# Reshaping a Minibinder Against a Bacterial Cofactor Biosynthesis Protein

A phenylalanine on one strand of the target lay at the heart of the binding site, surrounded by side chains from two helices of an 83-residue minibinder. The target was a bacterial dinitrogenase iron-molybdenum cofactor biosynthesis domain-containing protein, or possibly one domain of it.

Target sequence: MKEDLIERYAFGVMADGNTMPDIFSHSDQFLIMEMKNRKDILFEEYRNNPHTEICSTKYAMPTDLGDPVPEEEEQAYKDMVEIFKDCQCVVGNNLGYAPKVVIEEAGIFYVMLNGGKFARDYINGLIEDRAFAGFRD

Starting binder: VTLESAKRLRERIERLMRENPNDPIAMAFLNTMLFDVEQIIYFYKERNGGGPRDPETYRILEEIARIRYENLERFIDRFFEPQ

Structure prediction before any mutation:
């Protein structure tokens, strides 16, 4: 008998709760969605990102690997990741090198969309397409 | 983690992409994973080829590459390899 798979996803969204920013770190809030077996939504909630201003600096863009990041900015990325650290997967568009490393150090998988516009479109696709159906019942 | 193990991981990801070409959600995950493993491979090719960065920078980059590699193996198992 297989156990139910319970997973949490975080989607980076603007203040309207659905529009995905071009750069994940520019999210105004995160839409948190807990799913059972990748099809049943158990709950959803929004969590504010109070770090958007600091996280919208030039280092939120891709930069050369290994370049130092200001200490205040690095701390803001860590504080941002703490908001969704209970999630197994985070979904967004572009992600800068520094926040990517912080997400990876937290053991979270980041799904990078190519021009994702609305978080709800991705969520509907996940449910309707039964992604990974051959890998999970 | 080595250049060779990263290349084998890339082959594993590419095989999963060939097996799921019409599953747009799986392909979003796999394209992300492919990008990540290519960054690991690029690092090892540069360092093994005598790249210009100082030794401490390469140590930091290798630590990142190891974390990324270990995470990718776990994520592939979680998302694509049922128990």
């Amino acid at each position: 008998m297989k156990e139910d798979l319970i997973e949490r996803y975080a989607f980076g969204v603007m203040a309207d709760g659905n529009t995905m920013p071009d750069i994940f770190s520019h999210s105004d809030q995160f839409l948190i969605m807990e799913m059972k077996n990748r099809k049943d939504i158990l709950f959803e909630e929004y969590r504010n990102n109070p770090h958007t201003e600091i996280c919208s600096t030039k280092y939120a863009m891709p930069t050369d690997l290994g370049d130092p990041v200001p200490e205040e900015e690095e701390q803001a990325y860590k504080d941002m990741v703490e908001i969704f650290k209970d999630c197994q997967c985070v979904v967004g568009n572009n992600l800068g090198y520094a926040p990517k490393v912080v997400i990876e150090e937290a053991g979270i998988f980041y799904v990078m969309l190519n021009g994702g516009k609305f978080a709800r479109d991705y969520i509907n696709g996940l449910i309707e397409d039964r992604a990974f159906a051959g890998f999970r019942d | 983690v080595t250049l060779e193990s990263a290349k084998r991981l890339r082959e594993r990801i590419e095989r999963l992409m060939r097996e799921n070409p019409n599953d747009p959600i799986a392909m979003a995950f796999l394209n992300t994973m492919l990008f990540d493993v290519e960054q690991i491979i690029y690092f090892y090719k540069e360092r093994n080829g005598g790249g210009p960065r100082d030794p401490e920078t390469y140590r930091i980059l290798e630590e990142i590459a190891r974390i990324r590699y270990e995470n990718l193996e776990r994520f592939i198992d979680r998302f694509f390899e049922p128990q």

That residue, target Phe109, touched binder Phe29, Thr32 and Met33 from helix 2 and Phe75 and Phe79 from helix 3. All structures and binding effects here were predicted from modelled interfaces, not measured. Each mutant was made from, and compared with, the best design so far, called the incumbent.

## 1. Glutamine in place of Asn71

Binder Asn71, in helix 3, hydrogen-bonded to the backbone of target Glu104. Our calculations indicated that glutamine here strongly disfavored complex formation, and the starting design was retained. The mutant could not be placed reliably on the target. Glutamine carries the same amide one methylene farther out, which may have spoiled the bond's geometry.

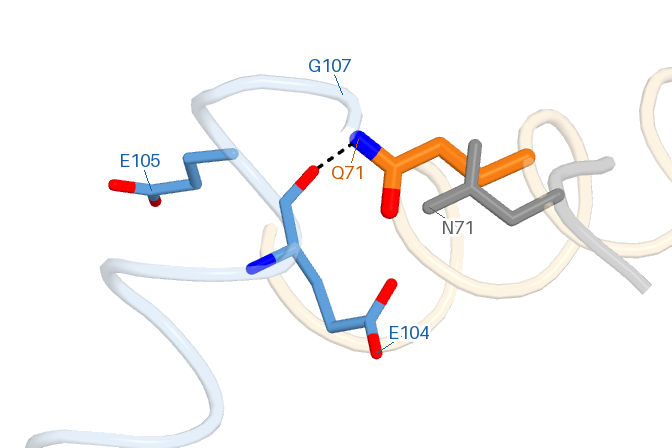
Glutamine in place of binder Asn71, with the old side chain gray, the new one orange, and target Glu104, Glu105 and Gly107 blue. Each close-up shows one of several predicted models, with close polar atoms joined by dashes; only those that persist from model to model count as bonds in the text.

## 2. Methionine in place of Arg68

Binder Arg68, in helix 3, lay against target Glu104 and formed a salt bridge with it. Methionine made for a far worse predicted binder and was discarded. It found no lasting partner, and some distant contacts with target Phe132 and Phe135 also vanished. Losing the charge pair was the likeliest cause.

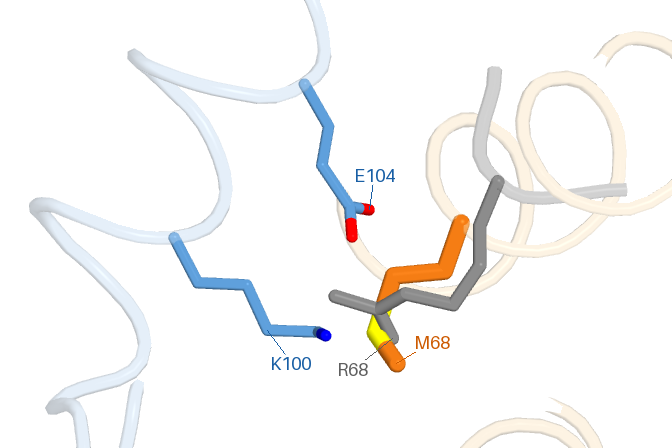
Methionine in place of binder Arg68, with target Lys100 and Glu104.

## 3. Lysine in place of Thr32

Binder Thr32, in helix 2, touched target Phe109 and hydrogen-bonded to the backbone of target Met112. With lysine, the binder was predicted to hold far more loosely, so the incumbent stood. No dependable binding arrangement emerged. A long, charged side chain probably fitted poorly where a short hydroxyl-bearing one had met the strand.

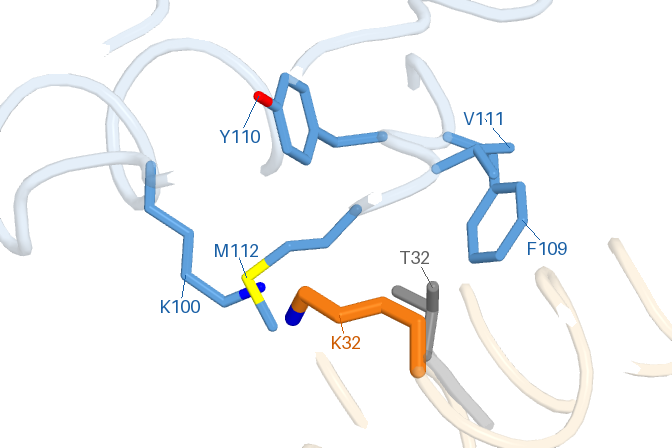
Lysine in place of binder Thr32, laid onto the earlier design's pose, with target Lys100, Phe109 and Met112.

## 4. Phenylalanine in place of Asn20

Binder Asn20, in a loop, rested against target Phe135. Our calculations indicated that phenylalanine favored complex formation, and this mutant became the incumbent. The new ring also met target Phe135, plausibly giving it a better nonpolar partner than an amide. Nearby, binder Ile25 traded target Ala131 for Asp129, and binder Ala26 left target Phe132.

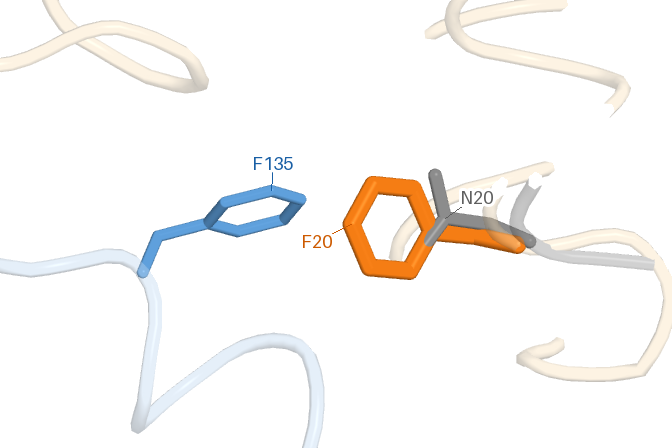
Phenylalanine in place of binder Asn20, with target Phe135.

## 5. Alanine in place of Ile64, asparagine in place of Arg68

In binder helix 3, Ile64 touched target Val101 while Arg68 paired with target Glu104. Together the mutations made for a much worse predicted binder and were dropped. Ala64 had no persistent contact, although Asn68 hydrogen-bonded to target Glu104. Lost nonpolar packing, the missing salt bridge, or both could have been responsible.

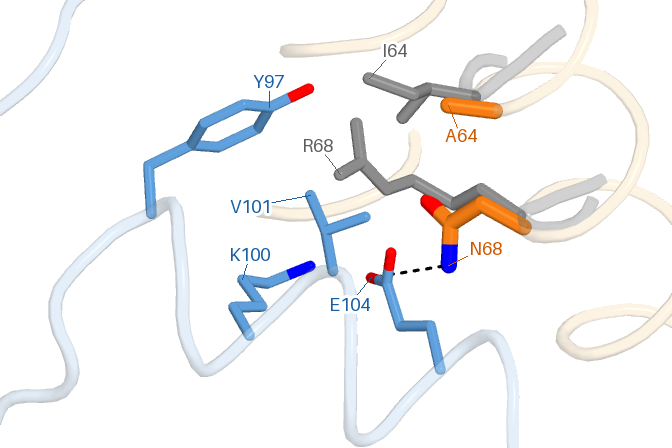
Alanine and asparagine in place of binder Ile64 and Arg68, with target Val101 and Glu104.

## 6. Leucine in place of Phe35, isoleucine in place of Arg68

Binder Phe35, in helix 2, leaned on target Met112, and Arg68 bridged to target Glu104. The double mutant was expected to bind far more loosely and was rejected. Its position on the target was too uncertain to assign contacts. The result agreed with a need for Arg68, though the smaller side chain at binder position 35 may also have mattered.

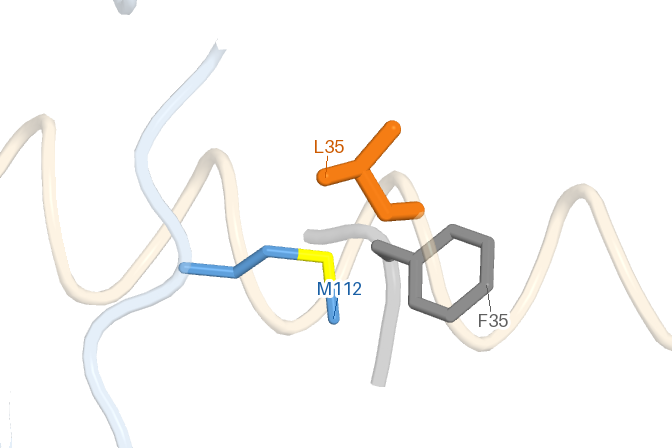
Leucine in place of binder Phe35, with target Met112.

## 7. Leucine in place of Phe75, tryptophan in place of Arg78

In the incumbent's helix 3, Phe75 covered target Gly107, Ile108 and Phe109, and Arg78 touched target Gln88. Our calculations indicated that the pair disfavored complex formation, so neither was kept. Leu75 reached only target Phe109, while Trp78 met target Leu5 and hydrogen-bonded to target Glu7. Reduced coverage by leucine may have outweighed those gains, but neither mutation was tested alone.

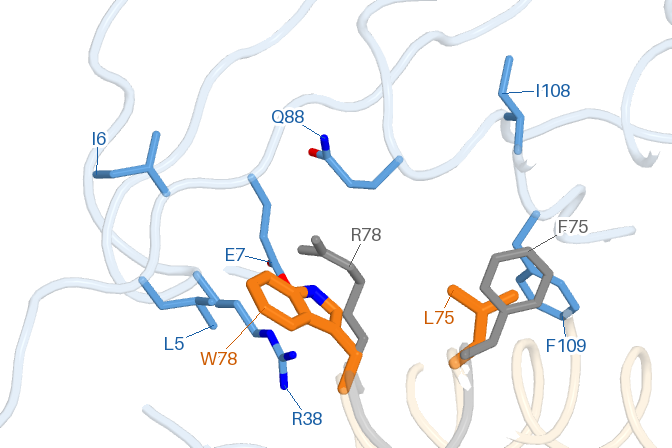
Leucine and tryptophan in place of binder Phe75 and Arg78, with target Leu5, Glu7, Gln88 and Phe109.

## 8. Leucine in place of Phe20, glutamate in place of Phe80

Binder Phe20 touched target Phe135, and Phe80, in helix 3, touched target Phe132 and Phe135. These mutations made for a worse predicted binder and were set aside. Leu20 still met target Phe135, but Glu80 had no stable partner, and binder Phe79 lost target Phe109. A carboxylate was probably ill suited to this aromatic patch, although leucine may have shared the cost.

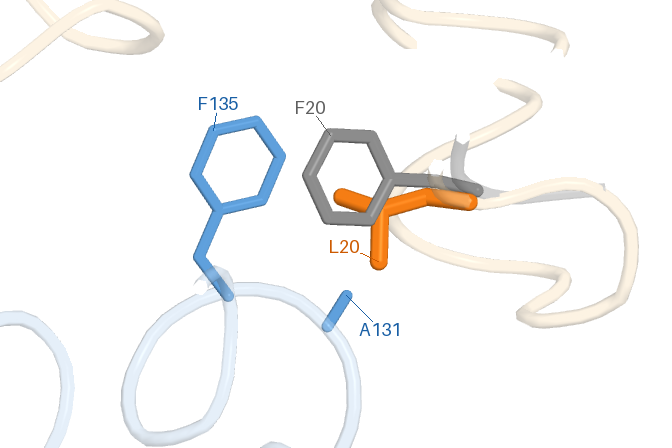
Leucine in place of binder Phe20, with target Ala131 and Phe135.

## 9. Serine in place of Asp23, tyrosine in place of Phe75

Binder loop residue Asp23 sat near the like charge of target Asp129, while Phe75 spanned target Gly107 to Phe109. The mutant was predicted to bind much like the incumbent, which stayed. Ser23 hydrogen-bonded to target Asp129, and Tyr75 kept the ring contacts while bonding to the backbone of target Ile108. The new bonds may merely have repaid the cost of removing water from polar groups.

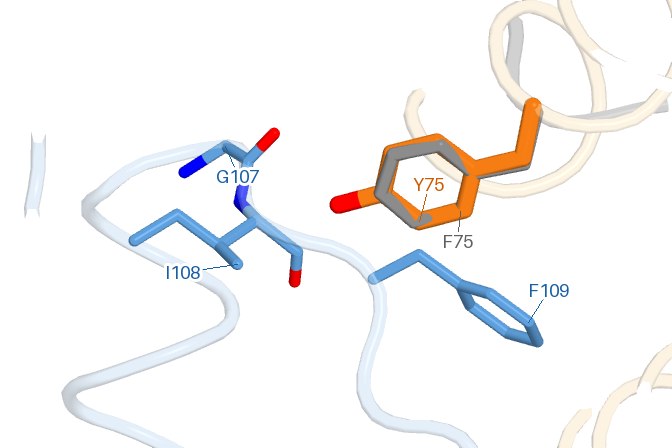
Tyrosine in place of binder Phe75, with target Gly107, Ile108 and Phe109.

## 10. Methionine in place of Gln39, tyrosine in place of Arg53

In the incumbent, neither Gln39 of helix 2 nor loop residue Arg53 engaged the target consistently. Our calculations indicated that the two mutations favored complex formation, and both joined Phe20 in a new incumbent. Met39 lay against target Tyr97 and Lys100, and Tyr53 against target Gly66. Added packing from previously idle positions was the likely benefit, though their separate shares were unknown.

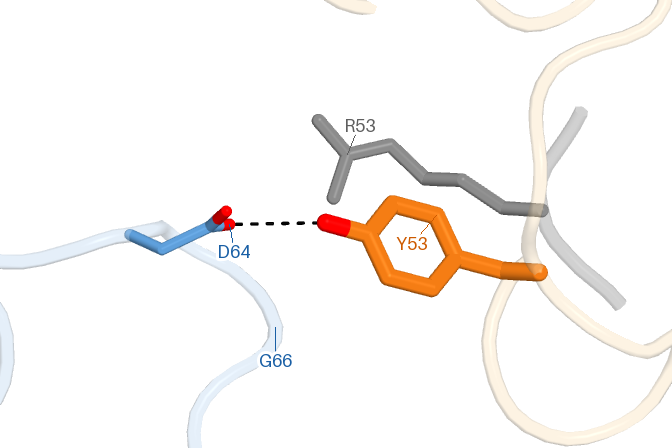
Tyrosine in place of binder Arg53, with target Asp64 and Gly66.

## 11. Methionine in place of Ile64, tyrosine in place of Phe80

Binder Ile64 touched target Val101, and Phe80 now touched only target Phe132. The mutations made for a far worse predicted binder and were discarded. Met64 retained target Val101, whereas Tyr80 left target Phe132 and just grazed Ala131. The hydroxyl may have displaced the ring, or flexible methionine may have fitted less snugly.

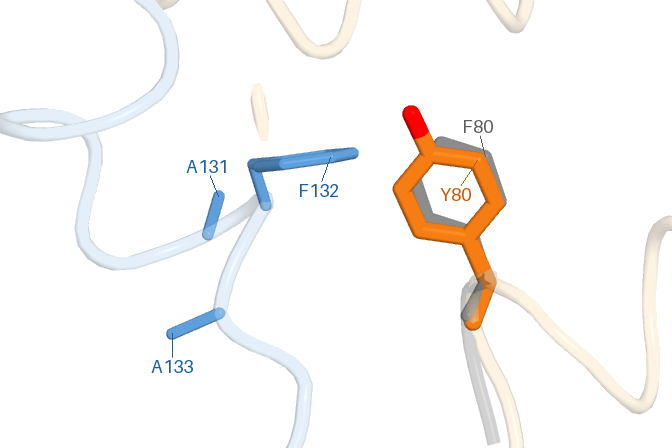
Tyrosine in place of binder Phe80, with target Ala131, Phe132 and Ala133.

## 12. Histidine in place of Phe75

Binder Phe75 still covered target Gly107, Ile108 and Phe109. With histidine, predicted binding was about the same, and the incumbent remained. His75 kept target Ile108 and Phe109, while binder Gln83 gained target Arg136. Alongside the tyrosine and leucine mutants, this suggested that a flat ring mattered more here than strong hydrophobicity.

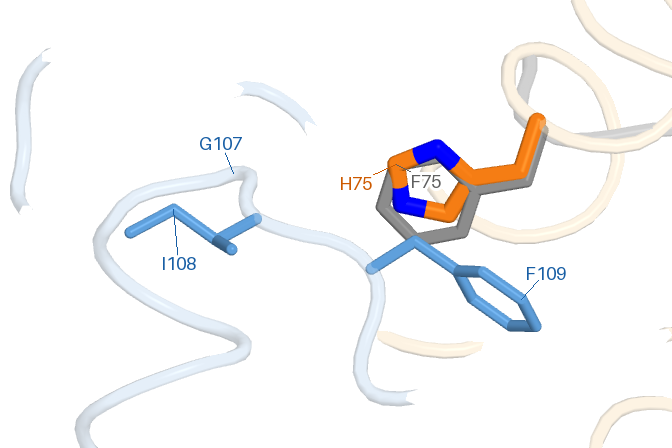
Histidine in place of binder Phe75, with target Gly107, Ile108 and Phe109.

## 13. Valine in place of both Met33 and Phe79

Binder Met33 and Phe79 converged on target Phe109 from different helices, with Phe79 also touching target Arg38 and Phe132. Our calculations indicated that the valines strongly disfavored complex formation, and they were rejected. Modelling gave no trustworthy complex. Valine is short and a relatively poor helix former, so it may have hollowed out the central packing or unsettled either helix.

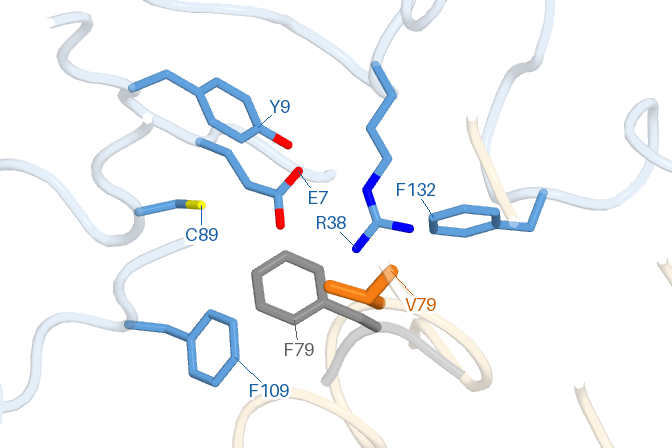
Valine in place of binder Phe79, with target Arg38, Phe109 and Phe132.

## 14. Histidine in place of Phe75, aspartate in place of Arg78

Binder Phe75 lay over target Gly107 to Phe109. Arg78 now formed a salt bridge with target Glu7, touched target Gln88, and made a backbone hydrogen bond to the similarly charged target Arg38. The mutations made for an essentially unchanged predicted binder and were not adopted. His75 behaved as before, and Asp78 only brushed target Glu7 and Arg38. Since histidine alone was neutral, this salt bridge appeared dispensable, perhaps because repulsion from target Arg38 had offset it.

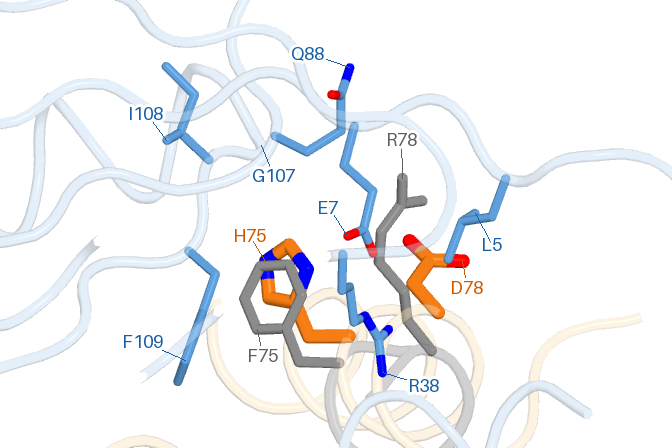
Histidine and aspartate in place of binder Phe75 and Arg78, with target Glu7, Arg38, Ile108 and Phe109.

## 15. Valine in place of Ile64

Binder Ile64 rested on Val101 in a target helix. The valine mutant was expected to bind about as tightly as the incumbent, which was kept. Val64 preserved that contact, although binder Leu61 lost target Leu65. A compact, branched side chain apparently sufficed.

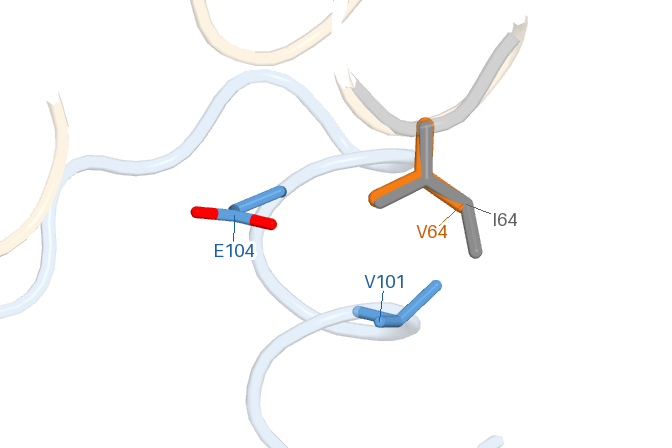
Valine in place of binder Ile64, with target Val101 and Glu104.

## 16. Alanine in place of Ile25, tryptophan in place of Ile64

Binder Ile25, in helix 2, nestled among target Tyr122, Gly125, Leu126, Asp129 and Phe132, while Ile64 met target Val101. Our calculations indicated that the pair strongly disfavored complex formation, and it was dropped. Ala25 kept only target Tyr122 and Leu126. Trp64 shifted to target Tyr97, forming a hydrogen bond, and binder Arg68 lost its packing against target Glu104. Underfilling one site, crowding the other, or both could explain the loss.

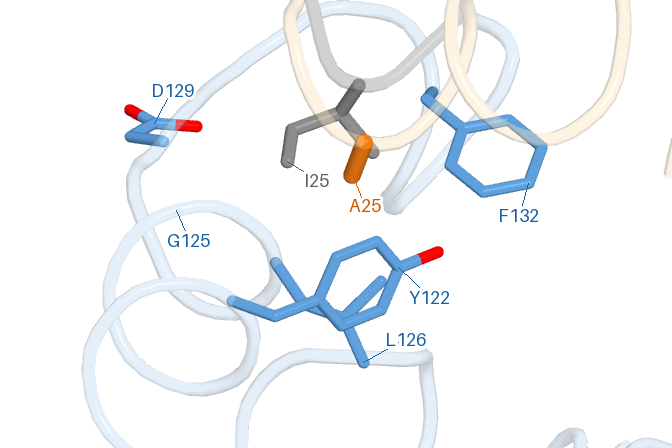
Alanine in place of binder Ile25, with target Tyr122, Gly125, Leu126, Asp129 and Phe132.

## 17. Valine in place of Pro82

Pro82, in the binder's terminal loop, had no regular target partner. Valine left predicted binding about unchanged and was not carried forward. It touched target Asp137, but a nonpolar contact with a charged, probably mobile chain end presumably offered little.

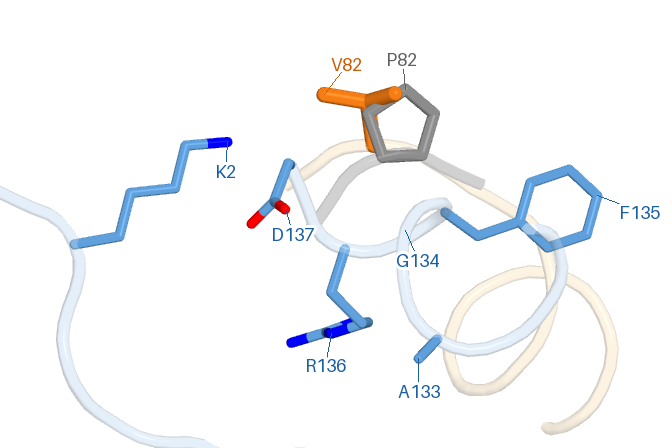
Valine in place of binder Pro82, with target Phe135, Arg136 and Asp137.

## What the target wanted

The best design was mutant 10, carrying phenylalanine in place of Asn20, methionine in place of Gln39 and tyrosine in place of Arg53. Its interface was modelled with confidence, and it was predicted to bind better than the start.

Final binder: VTLESAKRLRERIERLMREFPNDPIAMAFLNTMLFDVEMIIYFYKERNGGGPYDPETYRILEEIARIRYENLERFIDRFFEPQ

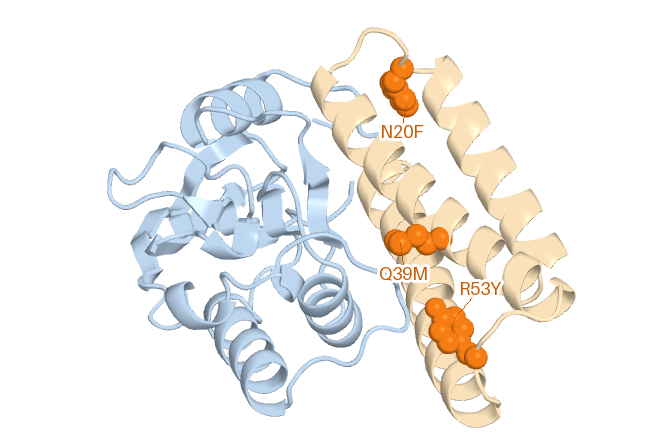
The whole final complex, with the target pale blue, the binder pale orange, and side chains that differ from the start as orange spheres.

The predictions favored a nonpolar core around target Phe109 and Phe132, supplied by binder Ile25, Phe29, Met33, Phe79 and Phe80. Phe29 was never varied, and the others changed only in double mutants. Single mutants gave firmer support for keeping three polar binder residues: Thr32 and Asn71, whose short side chains bonded to the target backbone, and Arg68, which paired with target Glu104.

Elsewhere on the binder, the predictions favored a flat ring at position 75 and isoleucine or valine at 64. Gains came from larger nonpolar surfaces at the margins: Met39 with Tyr53, and Phe20 beside the target loop bearing Phe135 and Ala131, the latter being its partner in the final model.

The predictions argued against lengthening the backbone-binding side chains, removing the charge at binder position 68, shrinking the core residues and, less certainly, adding polarity at position 80. Extra hydrogen bonds from binder positions 23 and 75 and a new contact at the tail brought no clear predicted gain.